Mutating a nanobody against an NlpC/P60 family protein

The target was an NlpC/P60 family protein from Enterobacterales: STSEQQETGKSISRAQLRTGDLVLFRAGSTGRHVGIYLGNNQFVHASTSSGLTISSMDEPYWKKRYNEARRVLSRS

The starting binder was this nanobody, numbered sequentially along its chain: EVQLVESGGGVVQPGGSLRLSCAASGFTFSLYIMYWYRQAAGIERELIASIMPLGIIQYADSVKGRFTISRDNSENTMYLQMNSLRAEDTGLYYCVKDPLFDESVPWGEENRHWGQGTLVTVSS

Predicted structure:
Amino acid sequence: STSEQQETGKSISRAQLRTGDLVLFRAGSTGRHVGIYLGNNQFVHASTSSGLTISSMDEPYWKKRYNEARRVLSRS
Amino acid sequence: EVQLVESGGGVVQPGGSLRLSCAASGFTFSLYIMYWYRQAAGIERELIASIMPLGIIQYADSVKGRFTISRDNSENTMYLQMNSLRAEDTGLYYCVKDPLFDESVPWGEENRHWGQGTLVTVSS
């Protein structure tokens, strides 16, 4: 919802990504899959079978599904 | 069932310190982003600190340098060490679990689990 989007941090461009930013993909059963950016186009996220998994935003599957990024605590 | 129980709040003079604890159960604690929020009377809740898997920590500017978030995955407990407390730090402090890695739950603030809060009063 609109309130949810405004309270989840501020929108971050792909070029401004830094470690700790959330990366969102159009994937998964809800159509919205979230990971934590680690730098170097890598992110950590969970899978049902393996718990935490590191994947690349350059992989075709994730690249095609990339939606946006958010910074929940932008003032540091 | 997810349960989050905050403790450690109290009354303290300006410049003082408090350490808050959040005991968590009902989920695999180490896999989730955890937050501290606070709410003063008549004001919207403020996200003040986050601790993520792999040790990634973030702070709001209002508390940076004064507050330290930490977690002990073996005890399923998150902490907030609050130093140099000010009157404006008065409020209810909430422990919050993010559903980020719940594969079947949409990510968003309405899907977060909240504790009941612990009161911090910084008396002038």

All structures were modelled, and the effects on binding are estimates that no experiment has tested.

The first candidate carried F101R in the binder's CDR3 loop, where the phenylalanine lay against target I36, H45 and A46. The mutation was predicted to destabilize the complex and was dropped. The nanobody could not be placed reliably, perhaps because a charged side chain suited this largely nonpolar patch poorly.

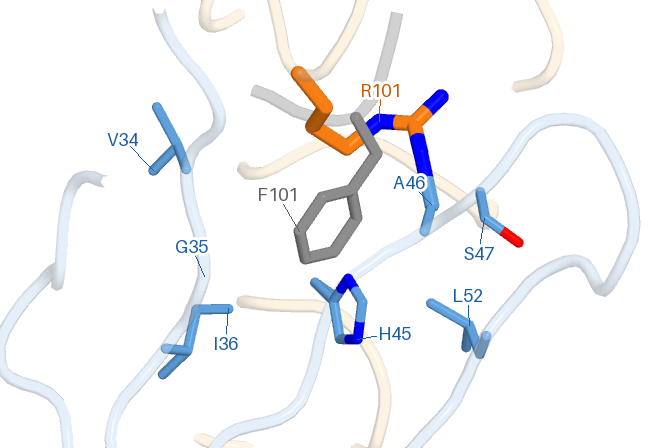
F101R near target I36, H45 and A46, with the old side chain gray, the new one orange and target residues blue. Dashes in these pictures mark polar contacts in a single prediction; the description keeps to bonds found in a majority of the models.

Two residues along came E103N, at a glutamate that made a backbone hydrogen bond with target S29. The modelled interface improved, and this became the parent sequence. The asparagine made a backbone hydrogen bond with target T30, rested against target H33 and hydrogen-bonded to it. A shorter side chain probably placed its polar end better for that histidine.

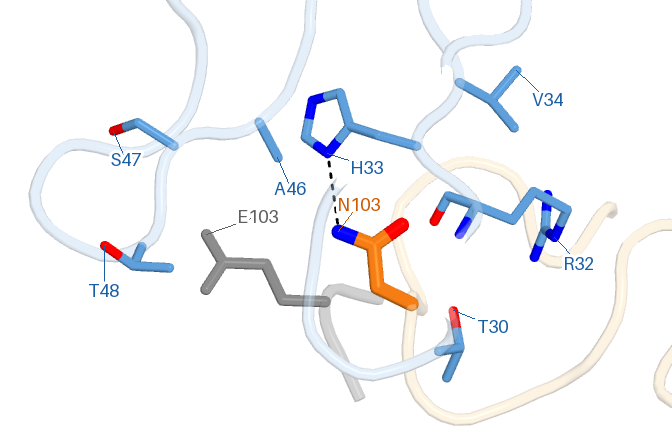
E103N beside target T30 and H33.

L100I changed a CDR3 leucine that only grazed target V34. The calculation disfavored it, so the parent sequence stood. Isoleucine fitted against target L22 and V34, but binder L47 lost contact with target V72, which may have offset the local gain.

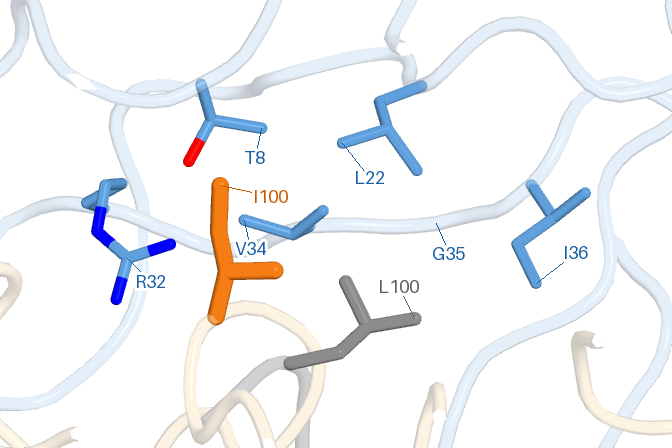
L100I beside target L22 and V34.

The next candidate combined L31N, F101L and S104G. In CDR1, L31 touched target L52, while in CDR3, F101 met target H45 and L52, and S104 brushed target T30. The set was predicted to be deleterious and was discarded. N31 still touched target L52, L101 met target V34, and G104 skimmed target S29 and T30. Reduced nonpolar surface may have mattered, but this comparison could not separate the three effects.

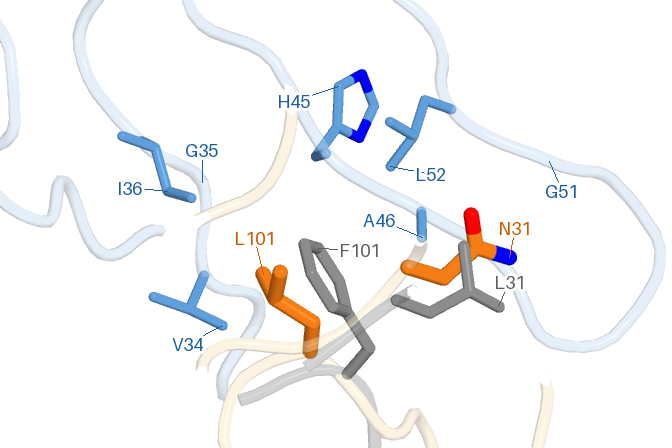
F101L and L31N with target V34, H45 and L52.

L31I, N103S and R112L also came together. Binder L31 lay on target L52, N103 bonded to target T30 and H33, and R112 in CDR3 just reached target E7. The modelled interface deteriorated, and none was kept. I31 preserved its contact, L112 had no steady partner, and binder W107 gained target T8. S103 only brushed target T30, making its lost hydrogen bonds a plausible cost.

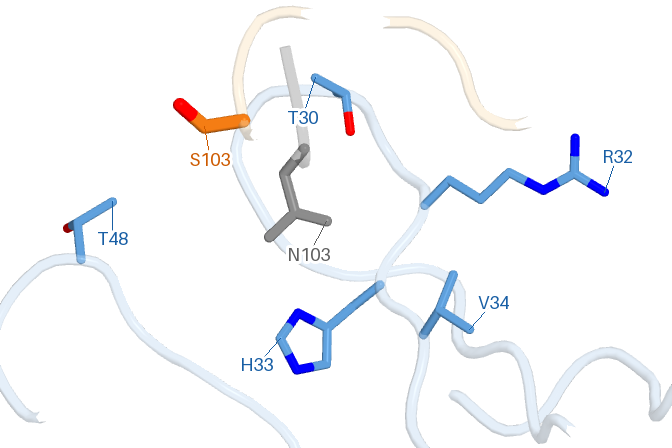
N103S near target T30 and H33.

S104G was then tried alone, at the serine that lightly touched target T30. It was disfavored by the calculation and set aside. Glycine kept that light touch, but binder W107 exchanged target R32 for R70, and binder K64 approached the similarly charged target R75. Glycine's flexibility may have let the loop settle less favorably.

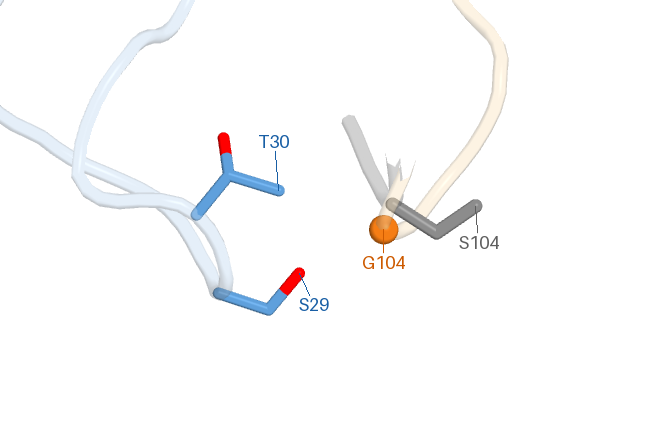
S104G beside target S29 and T30.

Another candidate joined S50L in CDR2 with L100I and F101L. Binder S50 and L100 had only glancing contacts, with target L73 and V34 respectively, while F101 leaned on target H45 and L52. This combination was predicted to stabilize the complex and became the parent sequence.

L50 now covered target V72 and L73. I100 met target L22 and V34 and made a backbone hydrogen bond with target R32, and L101 lay along the target strand at V34, G35 and I36. Binder Q58 and D61 gained hydrogen bonds to the target backbone, although binder I33, Y35 and L47 lost contacts. Since L100I had been disfavored alone, and F101L in other company, either L50 outweighed them or the three nonpolar side chains fitted better together.

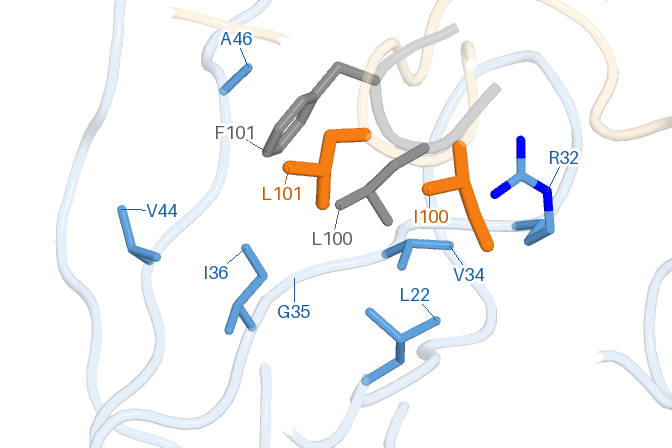
F101L and L100I with target L22, V34, G35 and I36.

In CDR2, L54F replaced a leucine that rested on target V44 and L52. The prediction was a less stable complex, and leucine stayed. Phenylalanine retained only the V44 contact, suggesting that its larger, flat ring could not nestle against both target residues.

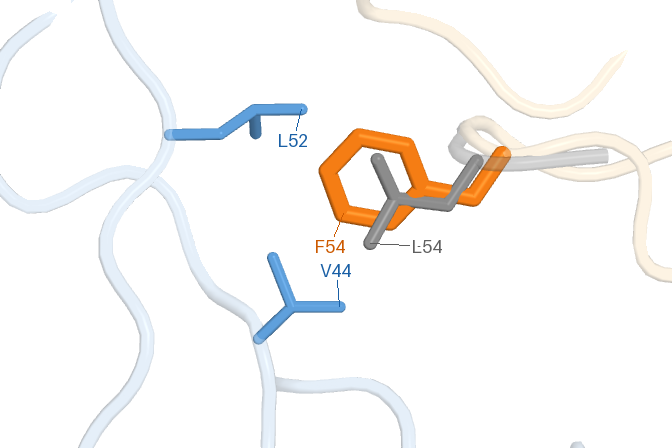
L54F beside target V44 and L52.

L50S, L101F and N103E restored three starting residues. Binder L50 had covered target V72 and L73, L101 had lain along target V34 to I36, and N103 had bonded to target H33 and the backbone of V34. The calculation disfavored the reversion, leaving the parent sequence in place. S50 scarcely reached target L73, F101 met target I36, H45, A46 and L52, and E103 turned to target S29, S47 and T48. These partners apparently did not repay the lost packing and hydrogen bonds, including those from binder Q58 and D61.

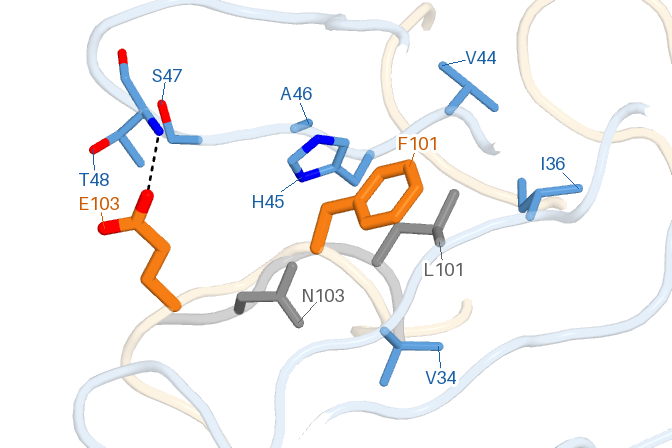
L101F and N103E with target I36, H45, S47 and T48.

R112Y altered a CDR3 arginine that by now had no consistent target contact. It was predicted to be neutral and was not adopted. Tyrosine hydrogen-bonded to target T8 while binder I100 lost target L22, and the two changes may have cancelled.

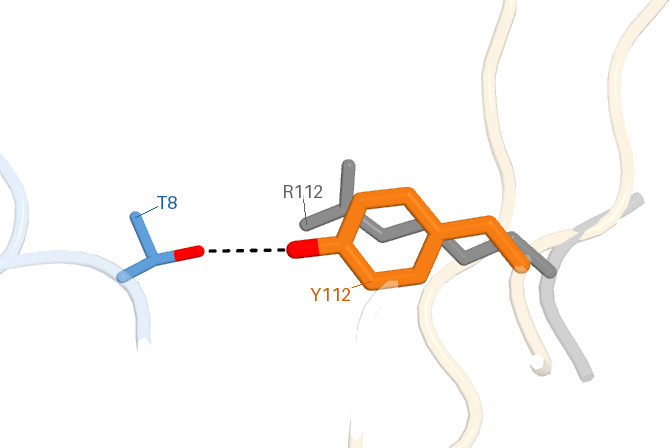
R112Y beside target T8.

W107T removed a large CDR3 ring that spanned target Q5, T8, L24 and R32. The computed stability was essentially unchanged, and the parent sequence was retained. Threonine touched only target R32, so the tryptophan's broad contact seemed to bring little net benefit.

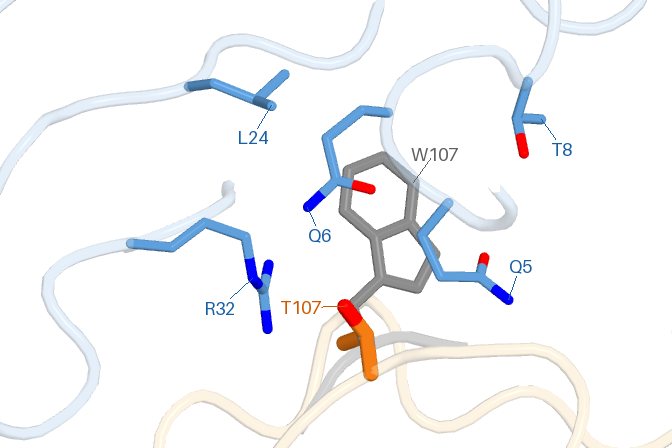
W107T among target Q5, T8, L24 and R32.

I33M, Y59Q and D102Q changed one residue in each CDR, at sites that grazed target L22, L73 and R32, respectively. The modelled interface deteriorated sharply, and the candidate was dropped. M33 brushed target L22 and V72, Q59 still grazed target L73, and Q102 had no steady partner. Binder N103 also lost its bond to the backbone of target V34. Removing a negative charge near target R32 may have contributed, but these small contact changes did not explain so large an effect.

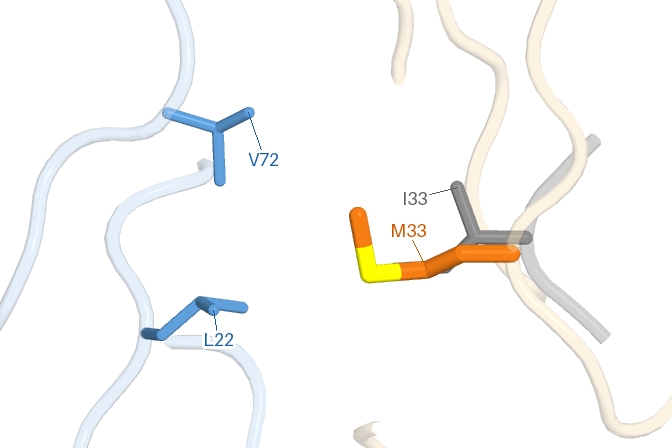
I33M near target L22 and V72.

Then came I56T, I100V and P106K. In CDR2, I56 sat against target T19; in CDR3, I100 engaged target L22, V34 and R32, and P106 had no lasting contact. Together they were predicted to be strongly deleterious and were rejected. No reliable arrangement of the complex emerged. Trimming two nonpolar side chains or losing the proline's restraint on the loop could each have been responsible.

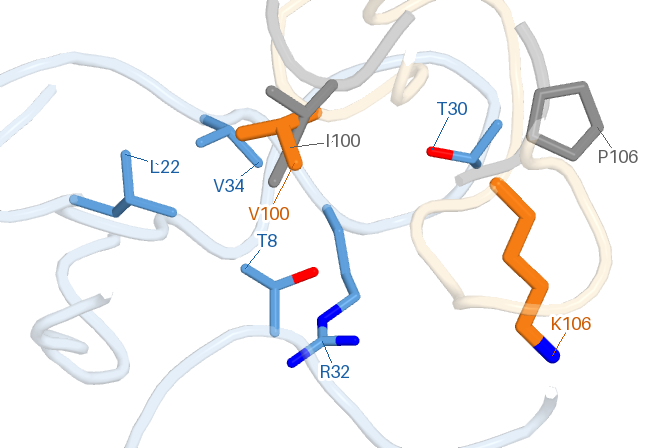
I100V and P106K with target L22, R32 and V34.

Y59R replaced the CDR2 tyrosine at the fringe of target L73. The calculation showed no real preference, so tyrosine remained. Arginine made the same faint contact, and binder D61 lost its bond to the backbone of target S76. Neither the ring nor that bond appeared essential.

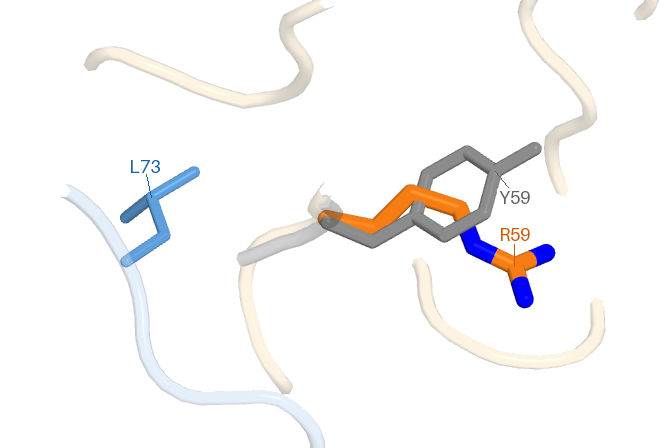
Y59R near target L73.

Next door, Q58L changed a glutamine that lay against target L73 and hydrogen-bonded to the backbone of target G20 and L73. It was predicted to destabilize the complex greatly and was not kept. Leucine still touched target L73, but the nanobody shifted and its I56 left target T19. The amide's hydrogen bonds, which a leucine side chain cannot make, had probably held CDR2 in position.

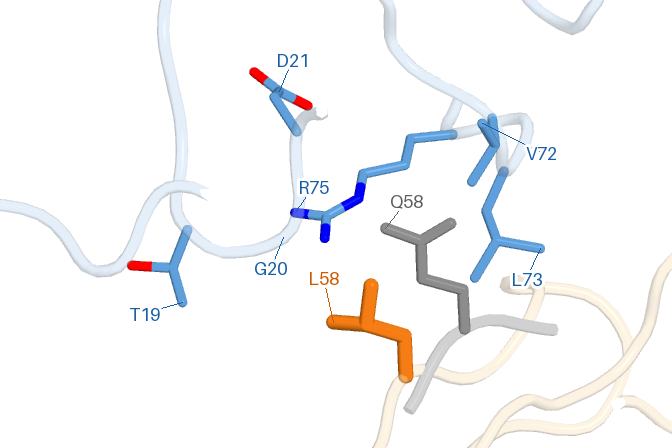
Q58L with target T19, G20 and L73.

P53L, also in CDR2, replaced a proline resting on target L52. The modelled interface deteriorated, and proline stayed. Leucine kept that contact and binder L54 gained target L38, so the contacts offered no explanation. Proline may have helped to shape the loop.

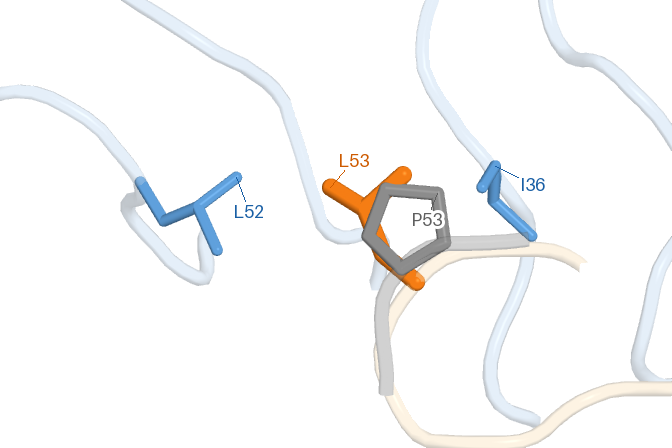
P53L beside target I36 and L52.

N103D changed the CDR3 asparagine that lay against target H33 and bonded both to it and to the backbone of target V34. The mutation was predicted to be beneficial and entered the parent sequence. Aspartate preserved both interactions with target H33 and made a backbone hydrogen bond with target S29, though the V34 bond disappeared and binder D61 and I100 each lost a contact. Its carboxylate may have been a better partner for the histidine. Because glutamate had the same charge and was disfavored relative to asparagine, short reach seemed to matter too.

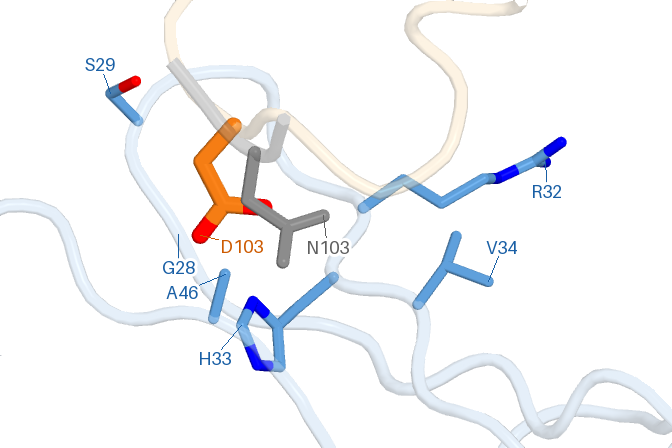
N103D with target S29, H33 and V34.

The best design overall carried S50L, L100I, F101L and E103D relative to the start: EVQLVESGGGVVQPGGSLRLSCAASGFTFSLYIMYWYRQAAGIERELIALIMPLGIIQYADSVKGRFTISRDNSENTMYLQMNSLRAEDTGLYYCVKDPILDDSVPWGEENRHWGQGTLVTVSS

The calculation favored it strongly over the starting nanobody, although its interface was predicted with only moderate confidence.

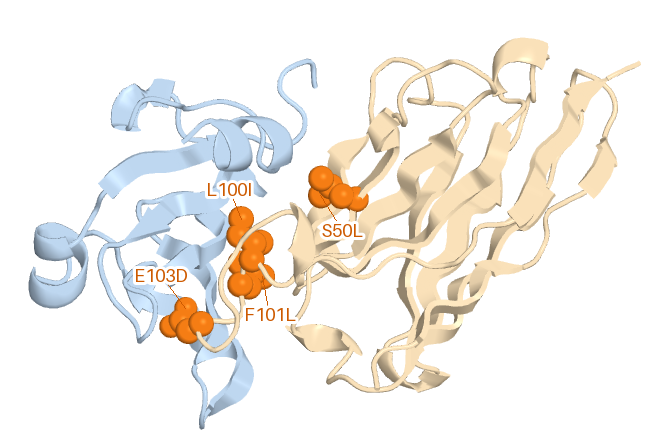
The final complex, with the target pale blue, the binder pale orange and side chains that differ from the start as orange spheres.

For this target, the predictions favored medium-sized aliphatic side chains on the binder, accepted as a set: L50 against target V72 and L73, and I100 and L101 along the target strand from V34 to I36. Around them, binder L31, M52, P53 and L54 covered the nonpolar surface of target I36, V44 and L52. The predictions also favored two polar anchors, a glutamine at binder position 58 to bond with the target backbone, and a short hydrogen-bonding residue at 103, preferably aspartate, to meet target H33.

The calculation argued against binder mutations that put arginine at 101, phenylalanine at 54, leucine at 53 or glycine at 104, and especially leucine at 58. It was largely indifferent to the single mutations tried at 59, 107 and 112, where an added hydrogen bond or a broader contact did not by itself improve predicted binding.